# A nanobody against an HxlR-type helix-turn-helix protein

Our target is an HTH hxlR-type domain-containing protein, where HTH stands for helix-turn-helix.

Here is its sequence, which may cover just one domain: MRKENSTNTINKKIINNICSTAHTLSVIGGRWKPSILWLLLDNKLRYNELRKAIPGISERVLVLQLRELENDQLVKRVIFPEVPPRVEYELTPLGRSMEVMLQHMTDWGAMHRKHSSKQVKELVTEDKA

We start from this 126-residue nanobody: QVQLQESGGGLVQAGGSLRLSCAASGSTSSIIFTGWYRQAPGKEREFVAGIVSDGSTAYADSVKGRFTISRDNAKNTVYLQMNSLKPEDTAVYYCAVAAKGSRSGNPDPNGVADYWGQGTQVTVSS

Here is the predicted structure of the unmutated complex.
Amino acid sequence: MRKENSTNTINKKIINNICSTAHTLSVIGGRWKPSILWLLLDNKLRYNELRKAIPGISERVLVLQLRELENDQLVKRVIFPEVPPRVEYELTPLGRSMEVMLQHMTDWGAMHRKHSSKQVKELVTEDKA
Amino acid sequence: QVQLQESGGGLVQAGGSLRLSCAASGSTSSIIFTGWYRQAPGKEREFVAGIVSDGSTAYADSVKGRFTISRDNAKNTVYLQMNSLKPEDTAVYYCAVAAKGSRSGNPDPNGVADYWGQGTQVTVSS
């Protein structure tokens, strides 16, 4: 079998160039980046505010996600020369342009969560019956 | 991505002066903040002074008026001029930078710094 990494890398590049949805996921994919972007839609937030607002994220993971979003020009880091120095994160104009998409993702996610909870209740009820 | 070399530490009598240097190499155009921190034995690391890429500066109250931070863009070097040194200034002094394009996952407690120097010892005798 040929190396799957070489074939998978070529296929991924071709798909990203042809399908814009796939390109979007290559930029903001994962469970953390959409949540970070969503939280920043309405507010500039400090590092600790972001960490507290995203349950389960480690400090190391949050920093890495923020640096990737900064490198993709969706998020801007602003450092204030206070004592000690303070950092805030905000959306760039490009990051803010994702607002409608993020709203739709949030709405669909809420609907699917509700649907999944109903299926679990139905299964538990059937077992008792 | 960014490497930092500190220099200028040493032993000095109270009332004396030292000048610390933090020379940066690598992707230095990405630097947006440089700070000096210090850690005395048995204490937590504390912020001393910092300079933002726009030239804005900040100083801890304990060093304000005695220490001056400055930047030489041609040399990619940030300086800390330390005057009127006191025994309480004895510590290891660390240079730290925030840089765009960082891959570091080891932030300082406030999430500012991406890269750290090895530290330089400053000892102020009575």

Numbering runs sequentially along each chain, without any antibody scheme. The site on the target includes helical residues Y47, R60, V63, L64, R67 and N71, strand residues R77, I79 and V87, and a loop from P81 to P85.

At the outset, the binder's I32, F33, F47, V52, A58 and V112 lie against the strands and loop. Its long third binding loop, CDR3, also reaches the helical part, and its D114 pairs with target R67 and R77.

Every structure and binding effect here is computed rather than measured. Each variant is built from, and compared with, the best design so far, which I'll call the current lead.

## S104Y and D114E

We begin in CDR3, where S104 grazes target L64 and D114 makes salt bridges to target R67 and R77. Following S104Y and D114E, the nanobody is predicted to bind far more weakly.

No reliable pose emerges, so we have no new contacts to inspect. The bulky tyrosine may not fit, or the longer glutamate may misplace its charge. We keep the starting design.

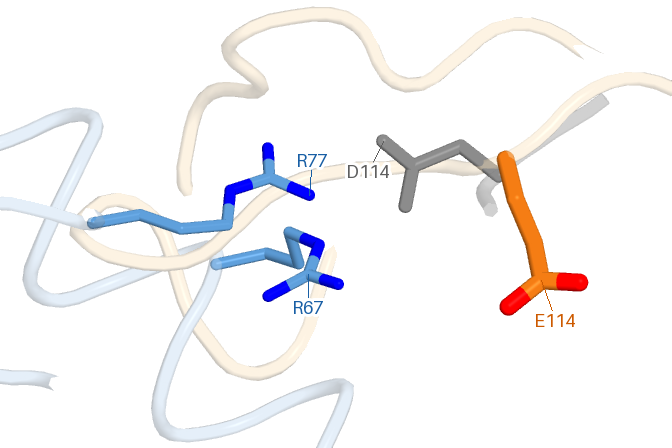
D114E is laid onto the earlier design's pose beside target R67 and R77, with the old side chain gray, the new one orange and target residues blue. Throughout, dashed lines are the polar contacts of just the one model drawn; only those that persist from model to model count as bonds in the text.

## G101A, G105S and D114E

Here the salt-bridging D114 changes along with two CDR3 glycines. G101 hydrogen-bonds through its backbone to target N71, and G105 brushes target R60. Now, when it comes to this trio, predicted binding gets worse.

Again the binder's placement is uncertain. D114E is common to both variants, which makes it a suspect, but it never appears alone, and replacing glycines could also restrict how the loop bends.

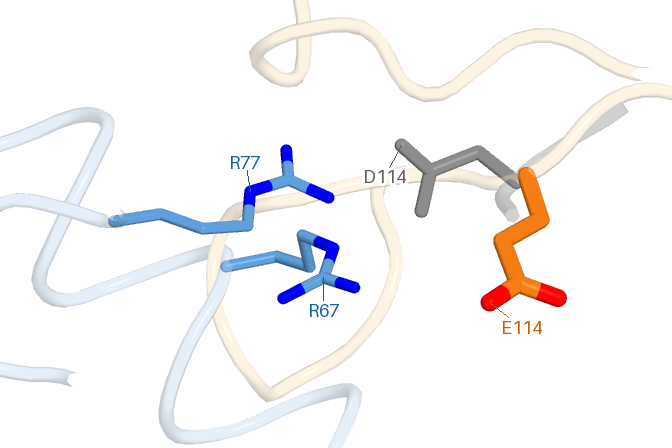
D114E is overlaid on the earlier pose, next to target R67 and R77.

## T57D

Over in CDR2, T57 makes only glancing contact with target P81. Assuming the binder acquires T57D, we expect the complex to be about as stable as before.

The aspartate is just as peripheral, which probably explains why the added charge matters so little. The starting design remains the current lead.

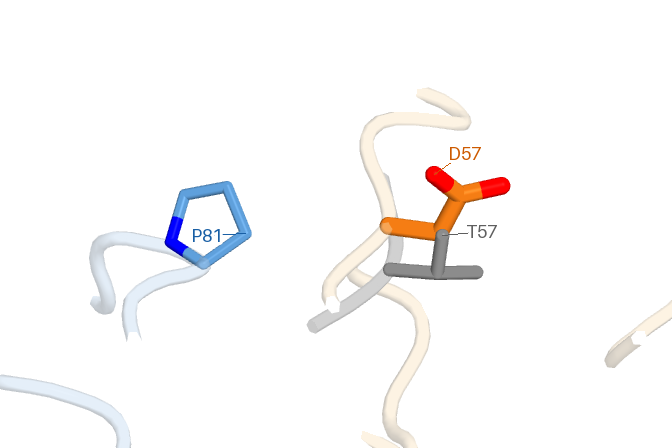
T57D is shown with target P81.

## S56G and Y59V

Staying in CDR2, S56 skims target P81 and Y59 skims target V83. If the binder undergoes S56G and Y59V, its complex is predicted to form more readily.

Both smaller residues remain at the fringe, while binder V52 gains packing against target I79. Perhaps the trimming lets CDR2 settle differently, though we can't credit either mutation alone. We carry both forward.

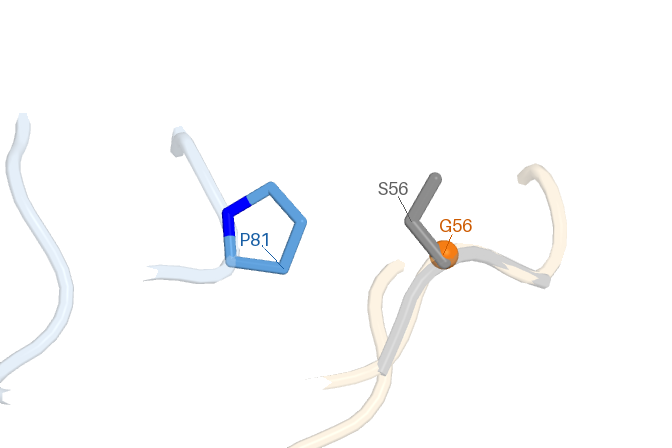
S56G is shown with target P81.

## A98V

A98, near the start of CDR3, lightly touches target R77 and I79. In the prediction, the A98V variant engages the target far less strongly than the current lead does.

There is no dependable pose to explain this. Valine adds two methyl groups, so my inference is that this spot lacks room for a branched side chain. Alanine stays.

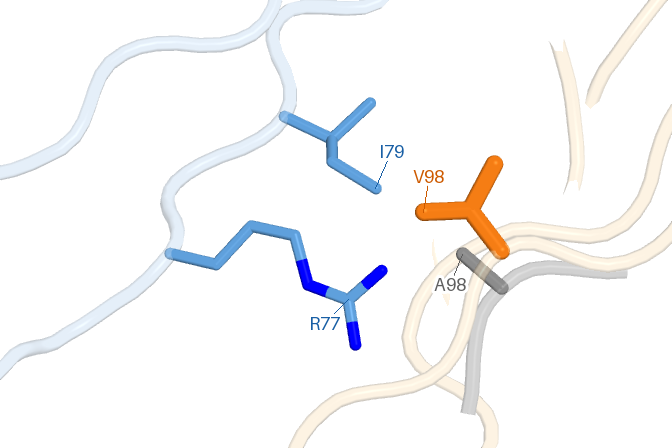
A98V is placed on the earlier pose, near target R77 and I79.

## F33P, A58Q and V112D

This variant alters all three binding loops. F33 rests on target I79 and P85, A58 on target P81 and E82, and V112 on target P85 and V87. Following these mutations, the nanobody is expected to bind much more weakly.

It can't be placed with confidence. Removing an aromatic ring and putting a charge against nonpolar surface are both plausible costs, though we can't separate them from the glutamine's effect.

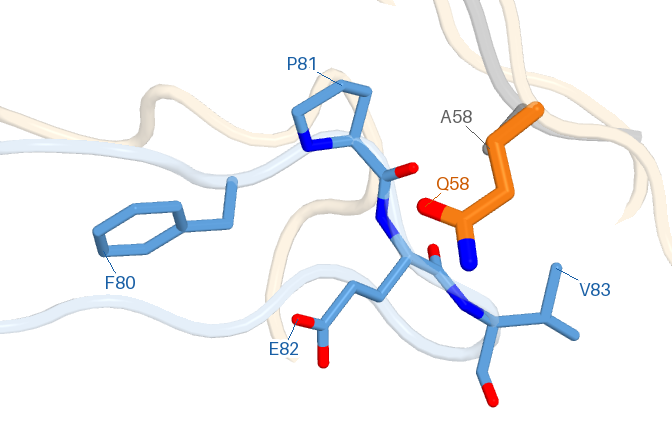
A58Q is laid onto the earlier pose alongside target F80, P81, E82 and V83.

## A99L

In CDR3, A99 makes a backbone hydrogen bond to target R77. When it comes to A99L, modelled binding gets worse.

Leucine keeps that bond and adds no new contact, so the contacts don't explain the loss. The current lead stands.

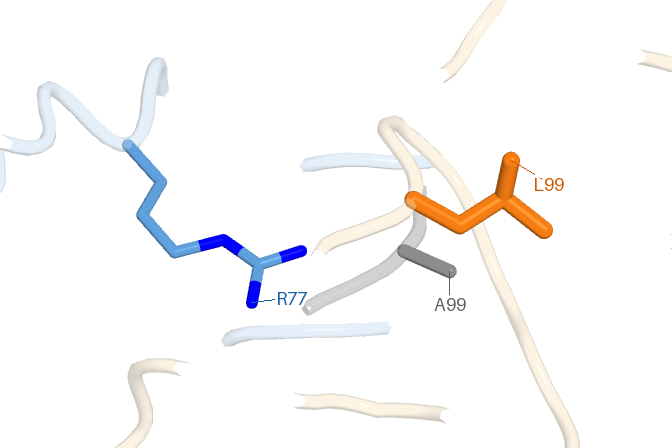
A99L is shown with target R77.

## I32A, G101E and P107A

I32 in CDR1 lies against target R77 and I79. In the current lead's CDR3, G101 only grazes target N71, and P107 sits on target V63. Assuming the binder acquires all three mutations, the modelled complex will be far less stable.

No trustworthy pose results. The two alanines offer less nonpolar surface, and the glutamate might be repelled by nearby target E70, but any of the three could be responsible.

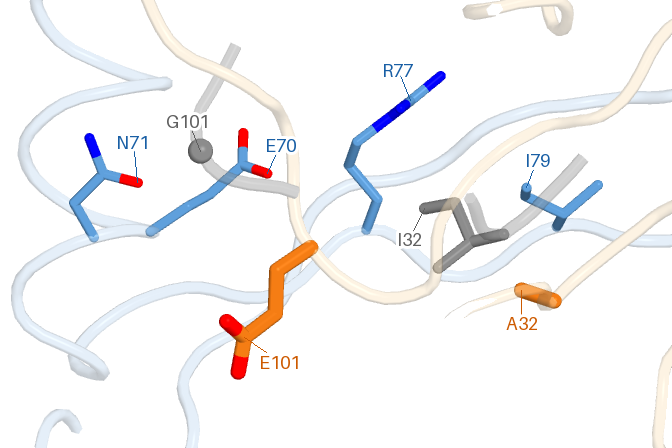
I32A and G101E are shown with target E70, N71, R77 and I79.

## V52T

Back in CDR2, V52 nestles against target I79 and P81. Threonine keeps the branched shape and swaps a methyl for a hydroxyl. If the binder undergoes V52T, we expect its complex to form more readily.

T52 holds on to target P81 and gives up I79, while over in CDR3, binder P109 now meets target Y47. The benefit may come from a small shift across the interface, since the hydroxyl shows no hydrogen bond to the target. This becomes the current lead.

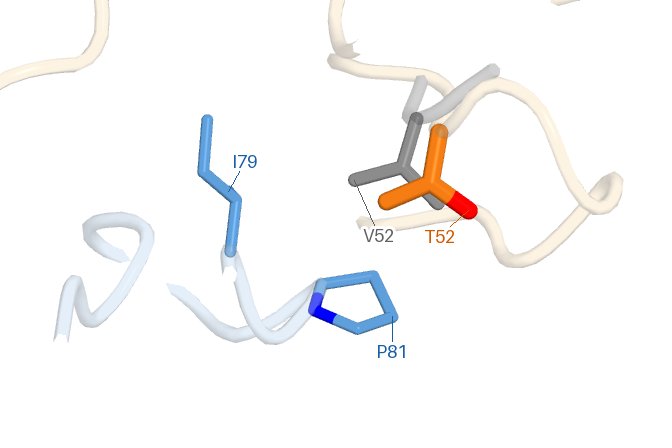
V52T is shown with target I79 and P81.

## I32N and D114S

These two binder residues share a partner: I32 leans on target R77 and I79, and D114 bridges target R67 and R77. The variant with I32N and D114S is computed to engage the target far less strongly than the current lead.

We get no convincing pose. Serine can't supply the negative charge and asparagine is a polar substitute for isoleucine, so the binder probably loses support around target R77 through one or both mutations.

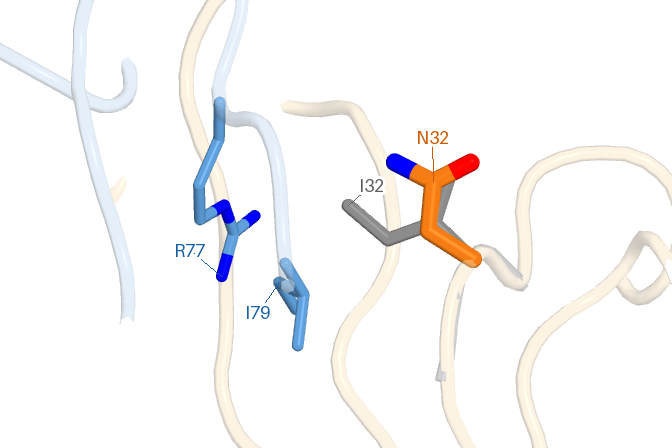
I32N is overlaid on the earlier pose beside target R77 and I79.

## P107M and N110Y

Within CDR3, P107 now covers target V63 and L64, and N110 just reaches target V87. Following P107M and N110Y, the binder is predicted to bind more weakly.

Methionine retains target V63 but loses L64, and tyrosine merely brushes target N48 and V87. The larger side chains seem to add little, and losing proline may loosen the loop. Neither is kept.

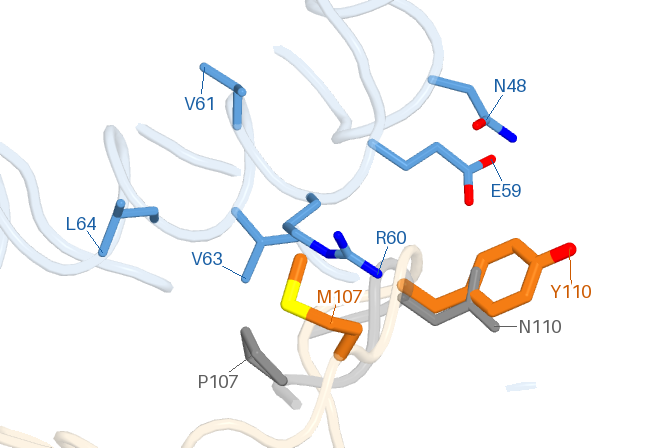
P107M and N110Y are shown with target N48, E59, R60, V61, V63 and L64.

## A99W

We return to binder A99 and its backbone bond to target R77, this time with tryptophan. When it comes to A99W, predicted binding gets worse.

The bond survives, but binder P109 leaves target Y47, and binder V112 slides from target I79 to V87. Taken with the leucine result, this suggests that bulk here disturbs how CDR3 sits.

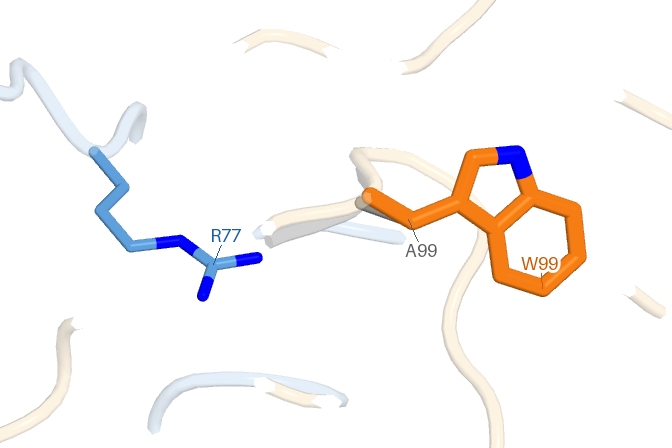
A99W is shown with target R77.

## T52P, G105D and G111P

T52 in CDR2 rests on target P81. In CDR3, G105 has no consistent partner, and G111 hydrogen-bonds through its backbone to target R77. Assuming the binder acquires these three mutations, the complex is predicted to be more stable.

P52 still meets target P81, and D105 still has no steady contact. P111 keeps the backbone bond and sets its ring against target Y47, V63 and V87. Elsewhere, binder G101 and S102 gain backbone bonds to target N71, and binder P109 trades target Y47 for R60.

Proline at 111 may both fill a nonpolar patch and stiffen the loop, but no variant isolates it. All three mutations join the current lead.

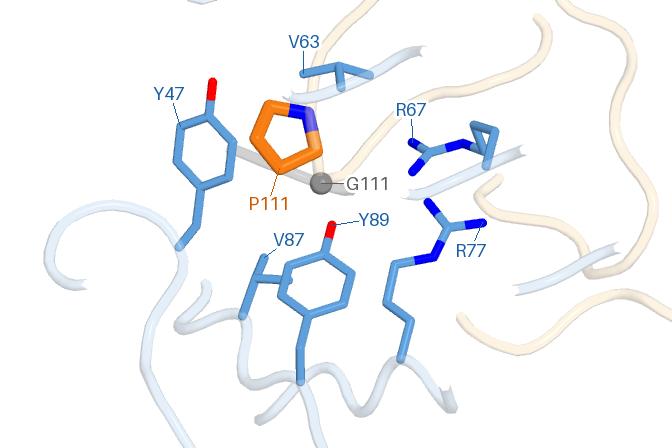
G111P is shown among target Y47, V63, R67, R77, V87 and Y89.

## P109V

P109 in CDR3 now lies across target R60, V63 and L64. If the binder undergoes P109V, its complex is expected to form less readily.

Valine only skims target V63, L64 and R67. Binder N110 also loses its backbone bond to target R67, and binder P111 comes off target V63. Since valine is nonpolar too, the likely difference is proline's ring and the backbone shape it imposes. We keep the proline.

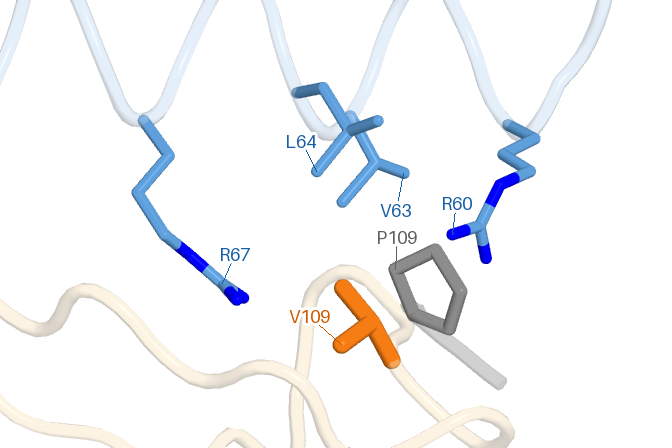
P109V is shown with target R60, V63, L64 and R67.

## G50F and S102G

G50 in CDR2 hardly reaches target P81, and S102 in CDR3 has a backbone bond to target N71. As modelled, the variant with G50F and S102G engages the target far less strongly than the current lead.

F50 does press against target P81, and binder V112 gains a backbone bond to target R77. But G102 loses the bond to target N71 and only grazes R67, E70 and R77. Binder P52 comes off target P81, and binder I32 off target R77 and I79. The phenylalanine may wedge its neighbours away, or the glycine may slacken CDR3. Neither is carried forward.

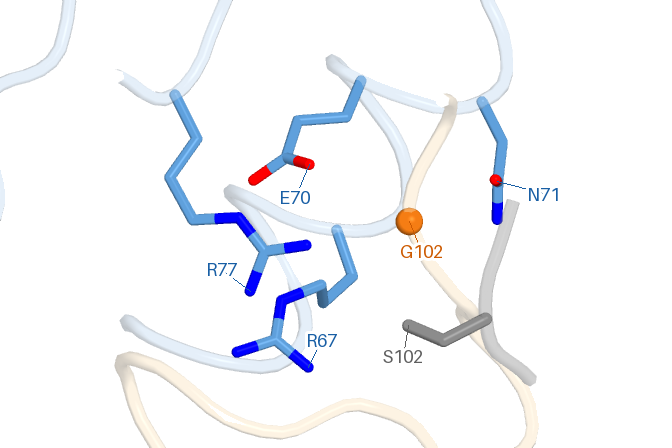
S102G is shown with target R67, E70, N71 and R77.

## What this target wants

The best design overall carries T52P (at a position that starts as valine), S56G, Y59V, G105D and G111P. It is predicted to bind far better than the starting nanobody, with a confidently modelled interface.

Here is its sequence: QVQLQESGGGLVQAGGSLRLSCAASGSTSSIIFTGWYRQAPGKEREFVAGIPSDGGTAVADSVKGRFTISRDNAKNTVYLQMNSLKPEDTAVYYCAVAAKGSRSDNPDPNPVADYWGQGTQVTVSS

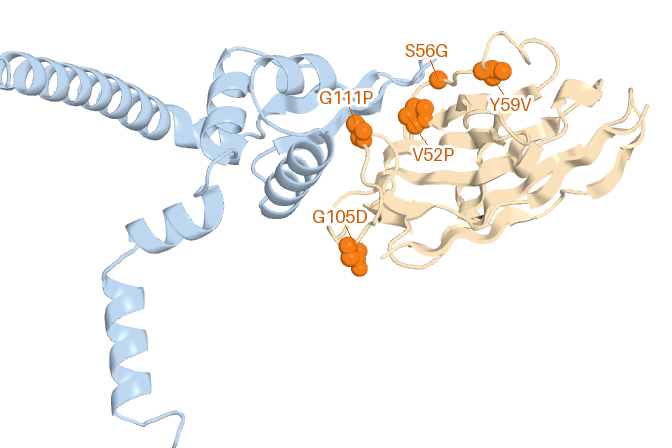
The final complex has the target in pale blue, the binder in pale orange and the side chains that differ from the start as orange spheres.

The predictions favor nonpolar cover for the target's strands and loop. Binder I32, F33 and V112 gather on target I79, binder F47 meets target V83 and P85, and the compact P52 and A58 meet target P81. They also favor keeping aspartate at binder position 114 for target R67 and R77, although it is only ever changed alongside other residues.

Against the helical part, they favor a proline-rich CDR3, with P107, P109 and P111. Much of this loop's hydrogen bonding uses its backbone, reaching target R60, R67, N71 and R77, so its shape probably matters a good deal.

Finally, the predictions argue against enlarging binder A98 or A99, replacing P109, or combining mutations that strip away nonpolar contacts. They leave more freedom at the binder's fringe positions 56, 57 and 59.